# Side-chain swaps in a nanobody against a SnoaL-like enzyme

A lysine on a target helix stood out at the binding site, engaging the starting nanobody's CDR3 loop through both a salt bridge and hydrogen bonds. The target was a putative SnoaL-like aldol condensation-catalyzing enzyme from Eubacteriales. All structures and binding outcomes described here were computed, not measured.

Target sequence: MTNKEVVAAMYKEFFNDHDVNAALKYVREDYIQHNPGVTQGRAGLMEGFAKKFEVDPTFHLEIKMMIEDGDMIAVYLKNVDPEGNTKCRVVDIYRMEDGKLAEHWDVLQPC

Starting nanobody: QVQLVETGGGLVQPGGSLRLSCTASGFDFSLYEMNWVRQAPGKGLEWLSSIYSRSGSATYADSVKGRFTISRDNAKNTLYLQMNSLQPDDTAVYFCAREDLSGGGPGKIYWGQGTQVTVSS

Predicted starting complex, target first:
């Protein structure tokens, strides 16, 4: 799988199908997150989103653009409600390592 | 800071009704989707309903669709859950919740203290 295909699969399976175990396929165990107040590592990502999906089973992200430069991938996306209204605009930025997500930054614009 | 306070729980007979309220403070309530979640004794969390800020539309879990109605009054910073046709298996602590907007990072979830609903003859 290309790095872009891995990222797209992560959005489909983990973020949108709410299958936290998909991270075992696509995310490095030592995953680094730059969001404040999160538990680090792949395990922290899985735990954080398991809780989010329990509270918000309608959570859904729409990819609008993906830009790759070397081992860096930027994803422009919208977080949407079930009617397709935009809740916020997001840029997720990933560093890829050995074909897996290794590090994450984001910026959000609330709507 | 962000505070959510649920009220309106109590003891009700099977087939009865209750209206729960959740009063919010410390943030602009009108900008956020709001959720109702419950936890029955010895069980995990069960999502019940969400109401979206922009559209005002609502979604429901199949277990409560047709019996429960979520609503909000943005002028009063208050979220509501009208619960009709209550049955013993609706017995739980009911929480309102606000989650951070997010993308690939999980963000935070803010909870109230919960209110007990008991359905028993």
């Amino acid at each position: 799988m290309t790095n872009k295909e891995v990222v797209a699969a992560m959005y489909k399976e983990f973020f949108n199908d709410h299958d936290v175990n998909a991270a075992l396929k696509y995310v490095r165990e030592d995953y680094i997150q730059h969001n404040p107040g999160v538990t680090q590592g792949r395990a922290g990502l899985m735990e954080g989103f398991a809780k989010k999906f329990e509270v918000d089973p309608t959570f859904h992200l729409e990819i609008k653009m993906m830009i790759e430069d070397g081992d860096m991938i930027a994803v422009y996306l919208k977080n949407v409600d079930p009617e397709g209204n935009t809740k916020c605009r997001v840029v997720d930025i990933y560093r890829m390592e050995d074909g897996k997500l290794a590090e994450h930054w984001d910026v959000l614009q609330p709507c | 800071q962000v505070q959510l306070v649920e009220t309106g729980g109590g003891l009700v007979q099977p087939g009865g009704s209750l209206r729960l309220s959740c009063t919010a403070s410390g943030f602009d309530f009108s900008l956020y989707e709001m959720n109702w979640v419950r936890q029955a004794p010895g069980k995990g969390l069960e999502w019940l309903s969400s109401i979206y800020s922009r559209s005002g539309s609502a979604t429901y879990a199949d277990s409560v669709k047709g019996r429960f109605t979520i609503s909000r009054d943005n002028a009063k910073n208050t979220l509501y859950l009208q619960m009709n046709s209550l049955q013993p298996d609706d017995t739980a602590v009911y929480f309102c919740a606000r989650e951070d907007l997010s993308g690939g990072g999980p963000g935070k979830i803010y909870w109230g203290q919960g209110t007990q609903v008991t359905v028993s003859s």

Numbering runs sequentially along each chain and follows no antibody scheme. Each round modified the baseline, the best design up to that point.

## Round 1: E33Y/G104L

Binder Glu33 in CDR1 formed a salt bridge with target Lys87 near the like-charged Asp56, and binder Gly104 in CDR3 made a backbone hydrogen bond to target Asp92. The swaps sharply lowered predicted affinity. The variant had no reliable pose, so contacts could not explain the loss.

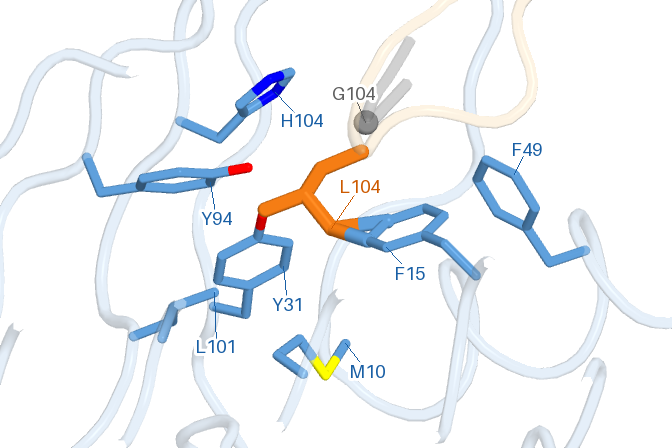
G104L near target Phe15, Tyr31, Tyr94 and His104, with the old side chain gray, the new one orange and target residues blue. In every panel, a dashed line is a polar contact in that particular model; the discussion ignores those that don't recur across predictions.

## Round 2: D100V/G104V

Binder Asp100 and Gly104 made backbone hydrogen bonds to target Lys52 and Asp92, respectively. Relative to the baseline, the two valines made a far poorer predicted binder. Its placement was uncertain, but branched side chains may have distorted the CDR3 backbone.

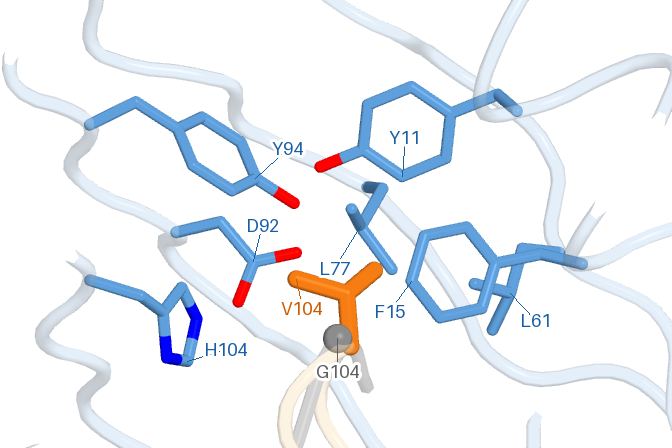
G104V with target Phe15, Leu77, Asp92 and Tyr94.

## Round 3: R54Q/G103Y

Binder Arg54 in CDR2 lay against target Cys111 and hydrogen-bonded to its backbone, while binder Gly103 grazed a largely hydrophobic target surface including Phe49, Phe59 and Val90. With R54Q/G103Y, modelled association seemed to deteriorate severely. No dependable pose emerged; tyrosine may simply have been too large for the space.

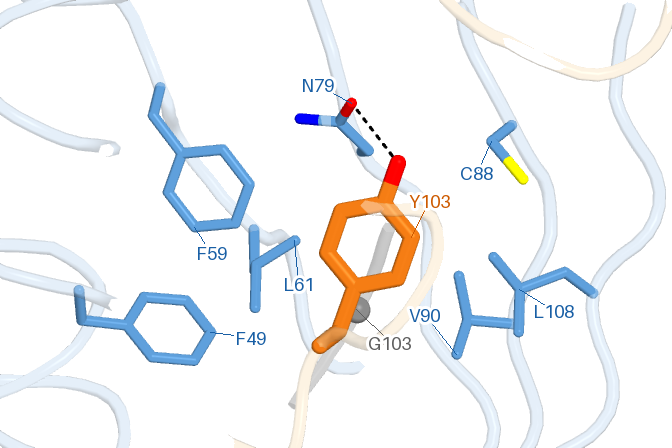
G103Y with target Phe49, Phe59, Val90 and Leu108.

## Round 4: E33Y/S102L

Binder Glu33 paired with target Lys87, and binder Ser102 made a hydrogen bond to target Lys52 and a backbone bond to Asn79. Set against the baseline, the variant's predicted binding was far inferior.

Tyr33 rested on target Lys87 without a salt bridge, and Leu102 kept only the backbone bond. Binder Arg54 also lost its bond to target Cys111. Giving up polar contacts with the target lysines probably contributed.

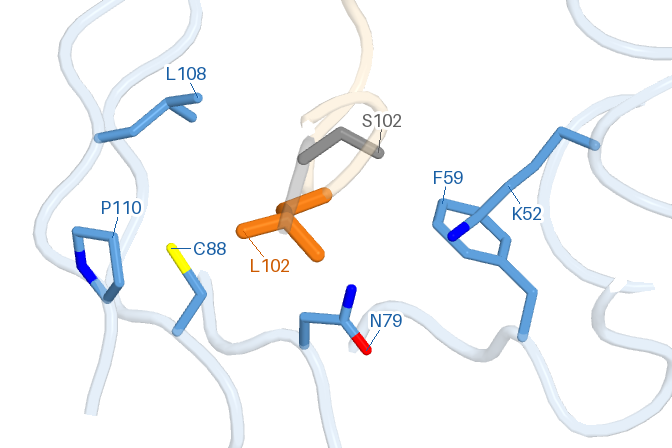
S102L with target Lys52, Phe59, Asn79 and Leu108.

## Round 5: G104Y/G105V

Binder Gly104 bonded to target Asp92, while neighbouring Gly105 brushed target residues including Gln33, Asn35 and His104. Replacing both glycines greatly reduced computed affinity. No pose could be assigned with confidence. The glycine stretch plausibly needed its small size or backbone freedom, and the starting design remained the baseline.

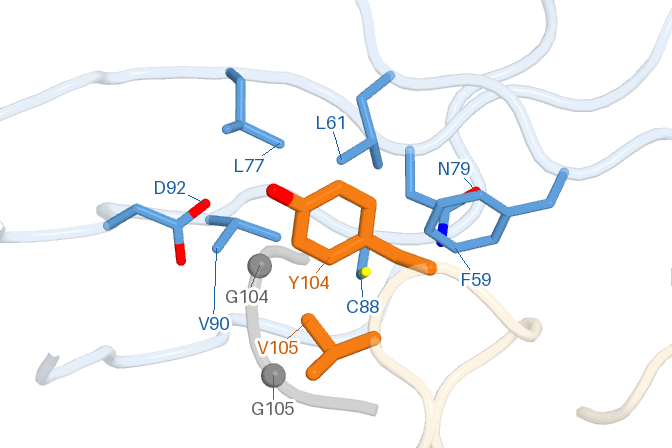
G104Y/G105V laid onto the earlier design's pose, with target Phe59, Leu61, Val90 and Asp92.

## Round 6: E33D/S53A

Binder Glu33 sat near both an attractive charge, target Lys87, and a repulsive one, target Asp56. Binder Ser53 had no persistent target contact. E33D/S53A made a better predicted binder and became the baseline.

Asp33 kept the salt bridge, packed against target Lys87 and was no longer close to Asp56. The shorter acid likely preserved the attraction while easing the repulsion. Ala53 made no lasting contact either, although an indirect contribution could not be excluded.

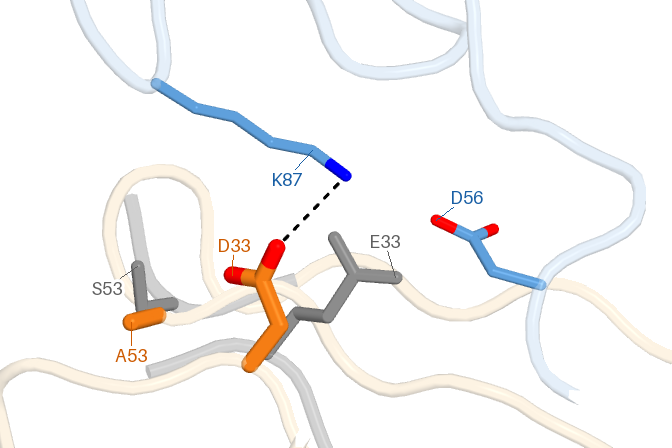
E33D/S53A with target Asp56 and Lys87.

## Round 7: Y52H/I109V

Binder Tyr52 in CDR2 hydrogen-bonded to target Thr58 and lay against Asp81 and Pro82. Binder Ile109 in CDR3 touched target Lys51 and Val55. With these swaps, predicted association appeared to weaken greatly.

His52 packed against target Lys87 instead of tyrosine's partners, and Val109 reached only Val55. Both smaller side chains gave up contacts, so either could have been responsible.

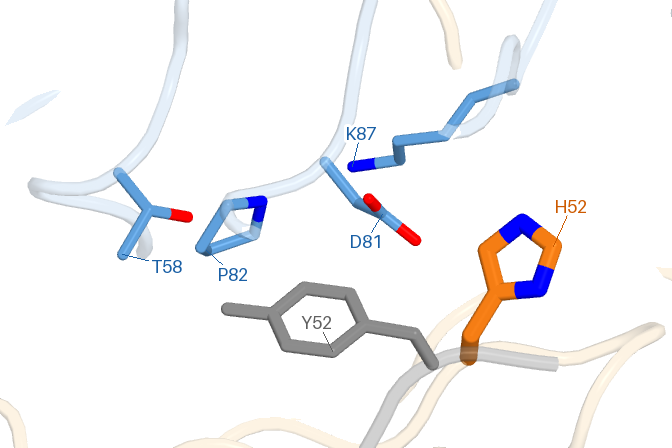
Y52H with target Thr58, Asp81, Pro82 and Lys87.

## Round 8: A97I/P106M

In CDR3, binder Ala97 skimmed target Val55, while binder Pro106 nestled against target Val38, Gly48 and Phe49 and made a backbone bond to Lys52. The variant's computed binding was about indistinguishable from that of the baseline, which was retained.

Ile97 still only skimmed the target. Met106 lost the bond but packed against target Gly48, Phe49 and Lys52, suggesting that another nonpolar side chain could cover this helix.

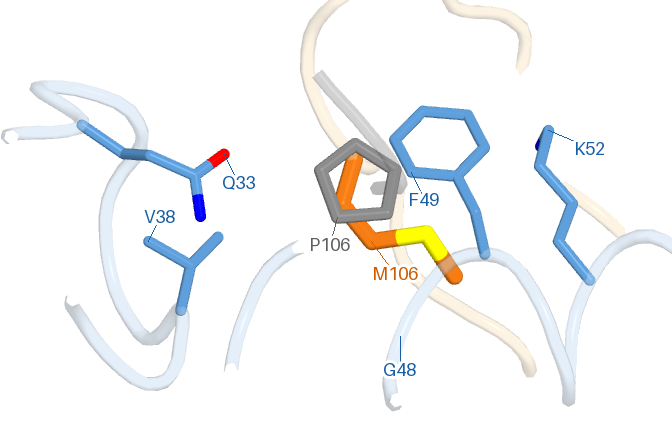
P106M with target Val38, Gly48, Phe49 and Lys52.

## Round 9: G104Q/I109M

Binder Gly104 held target Asp92 by a backbone bond, and binder Ile109 contacted target Lys51 and Val55. The pair of swaps lowered predicted affinity steeply.

Gln104 hydrogen-bonded to target Asp92 and Tyr94 and touched Phe15 and His104, while Met109 kept only Val55. Elsewhere, binder Ser57 and Asp100 lost their bonds to target Glu83 and Lys52. Accommodating glutamine may have displaced the rest of the interface.

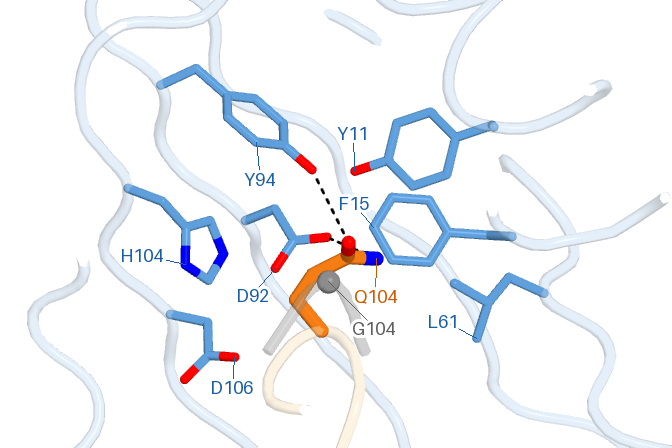
G104Q with target Phe15, Asp92, Tyr94 and His104.

## Round 10: Y52F/P106G

Binder Tyr52 hydrogen-bonded to target Thr58, and binder Pro106 covered target Val38, Gly48 and Phe49. Compared with the baseline, Y52F/P106G gave a poorer predicted binder.

Phe52 packed against target Thr58, Asp81 and Pro82 but lacked the hydroxyl for the bond, and Gly106 made only glancing contacts. New contacts from binder Arg54 to target Asn85 and Lys87 apparently did not compensate.

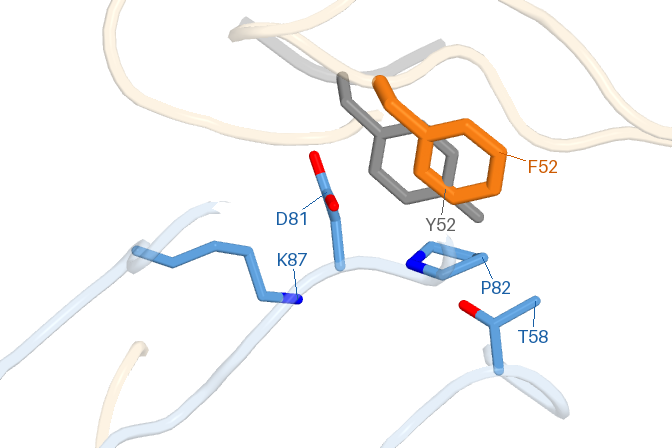
Y52F with target Thr58, Asp81, Pro82 and Lys87.

## Round 11: E99I/L101A

In CDR3, binder Glu99 formed a salt bridge with target Lys52 but pressed against the like-charged Asp56. Binder Leu101 lay on target Lys87 and Cys88. With E99I/L101A, modelled association seemed to improve, and both swaps joined the baseline.

Ile99 packed against target Lys52 and Val55, and Ala101 kept leucine's partners. In the binder framework, Leu45 gained contacts with target Glu54 and Val55, and Trp47 with target Thr58, although some packing elsewhere was lost. Relief of repulsion and added nonpolar contact may have outweighed the lost salt bridge, but neither swap was tested alone.

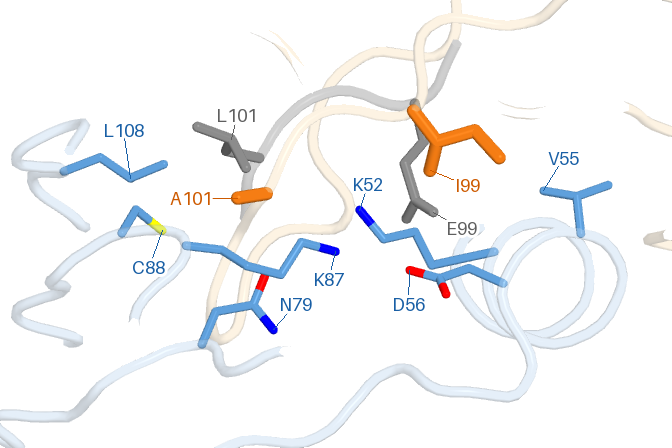
E99I/L101A with target Lys52, Val55, Asp56, Lys87 and Cys88.

## Round 12: A101D/S102L

Binder Ala101 touched target Lys87 and Cys88, and binder Ser102 bonded to target Lys52 and Asn79. Against the new baseline, predicted binding proved far inferior.

Asp101 formed salt bridges with target Lys52 and Lys87 but approached Asp56. Leu102 reached target Leu108, while both it and binder Pro106 lacked the earlier bonds to target Lys52. As in round 4, losing the serine hydroxyl was a plausible cause, here perhaps compounded by repulsion.

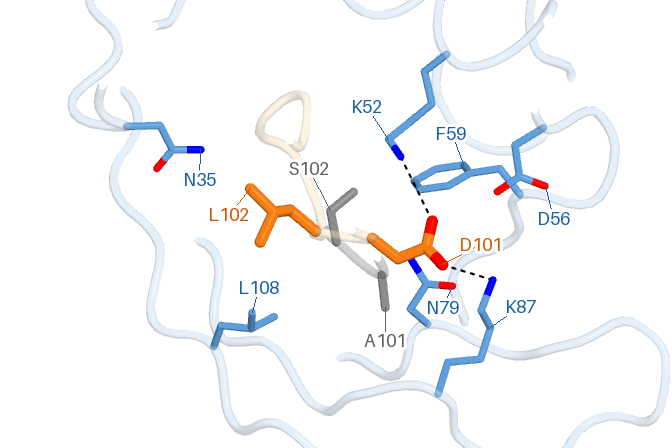
A101D/S102L with target Lys52, Asp56, Asn79, Lys87 and Leu108.

## Round 13: Y52I/S57D

In this baseline, binder Tyr52 rested on target Asp81 and Pro82, and binder Ser57 hydrogen-bonded to target Glu83. These CDR2 swaps cut expected affinity heavily.

Ile52 retained only target Asp81, Asp57 scarcely reached target Asn85, and binder Asp33 lost its salt bridge. This acidic target loop probably suited an aromatic ring and a neutral hydrogen-bond donor better than a branched chain and another acid.

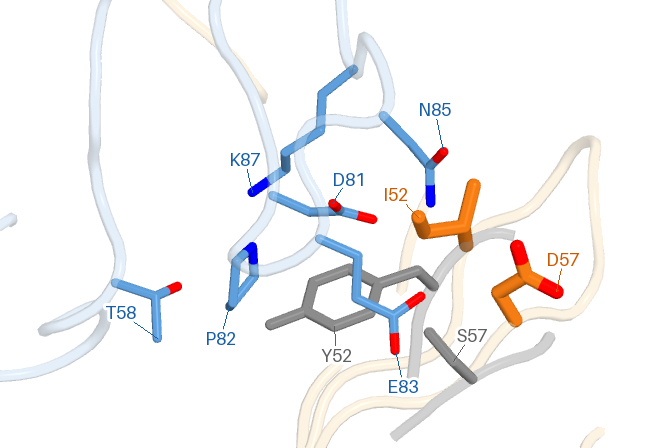
Y52I/S57D with target Asp81, Pro82, Glu83 and Asn85.

## Round 14: R54A/I99T

Binder Arg54 leaned on target Cys111, and binder Ile99 on target Lys52 and Val55. R54A/I99T produced a roughly equivalent predicted binder, leaving the baseline unchanged.

Ala54 hardly met the target, and Thr99 kept Val55. Binder Val37 and Leu45 lost contact with that valine, while binder Asn35 gained it. Arginine thus seemed dispensable here, and a smaller neutral residue tolerable at position 99.

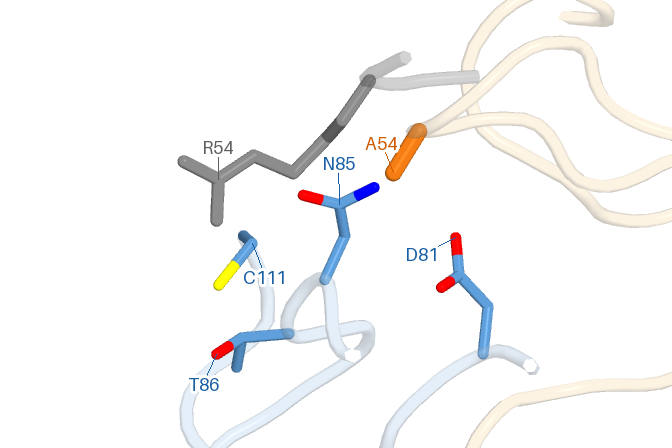
R54A with target Asp81, Asn85, Thr86 and Cys111.

## Round 15: I99D/G104D

Binder Ile99 packed against target Lys52 and Val55, and binder Gly104 bonded to target Asp92. With aspartate at both positions, computed association seemed to deteriorate sharply.

Asp99 restored the salt bridge to target Lys52, along with the repulsion from Asp56. Asp104 hydrogen-bonded to target Tyr31, Gln33 and Tyr94, but binder Val37 and Leu45 lost their target contacts. Burying a charge among aromatic residues near target Asp92 may have cost more than the new bonds returned.

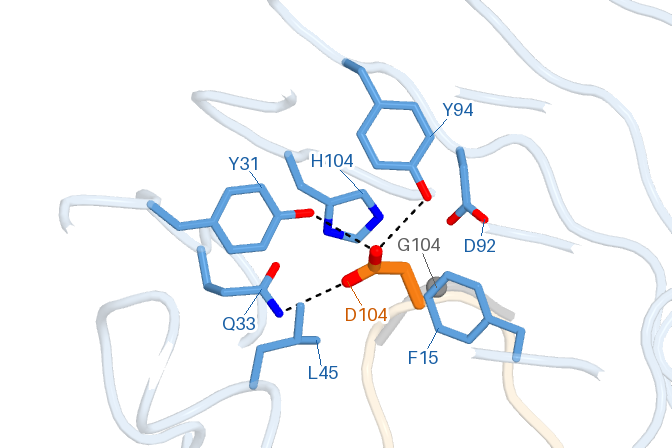
G104D with target Phe15, Tyr31, Gln33, Asp92 and Tyr94.

## Round 16: I99F/P106N

Binder Ile99 and Pro106 both contacted target Lys52, with the former also on Val55 and the latter on Val38 and Phe49. The variant's predicted binding was found to be far inferior to the baseline's.

Phe99 shifted to target Val55 and Asp56, and Asn106 kept only Phe49, so neither engaged Lys52. An oversized ring or a polar amide on a nonpolar patch could each have accounted for the loss.

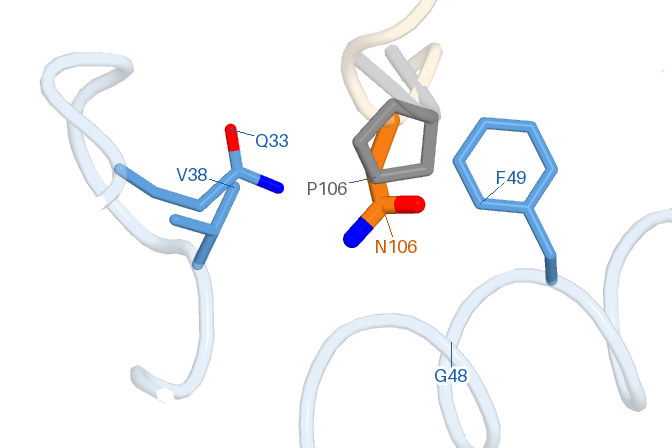
P106N with target Gln33, Val38, Gly48 and Phe49.

## Final design: E33D/S53A/E99I/L101A

The best design carried the swaps from rounds 6 and 11. Its predicted binding was far better than that of the starting nanobody, and its interface was modelled with confidence.

Final nanobody: QVQLVETGGGLVQPGGSLRLSCTASGFDFSLYDMNWVRQAPGKGLEWLSSIYARSGSATYADSVKGRFTISRDNAKNTLYLQMNSLQPDDTAVYFCARIDASGGGPGKIYWGQGTQVTVSS

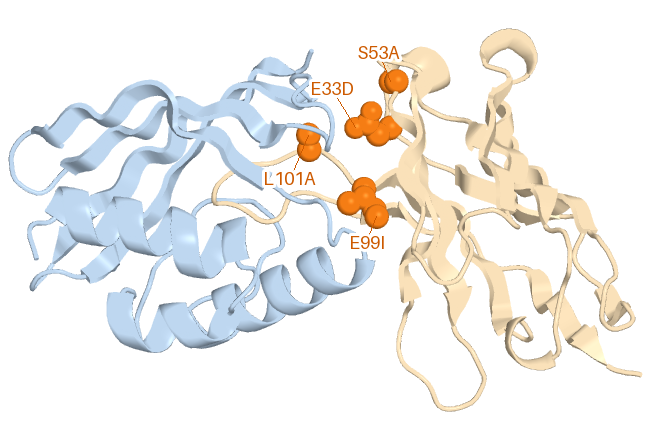
The whole final complex, with the target pale blue, the binder pale orange and side chains that differ from the start as orange spheres.

## What the predictions favored

Because swaps came in pairs, preferences at single positions remained inferences. The predictions favored a CDR3 with glycines at 103 to 105 and a backbone bond from Gly104 to target Asp92. They also favored a serine hydroxyl at 102 for target Lys52, and proline or methionine at 106 against target Phe49. Position 99 suited a neutral side chain of modest size, isoleucine or threonine, and alanine sufficed at 101.

Outside CDR3, the favored binder offered a short acid at 33 to target Lys87, tyrosine at 52 to target Asp81 and Pro82, and serine at 57 to target Glu83. Its framework residues Val37, Leu45, Trp47 and Trp111 gathered around target Val55.

The predictions argued against acids near target Asp56 or Glu83, against removing the binder's Tyr52 ring or Ser102 hydroxyl, and most consistently against any side chain tried at binder position 104, even those that added hydrogen bonds.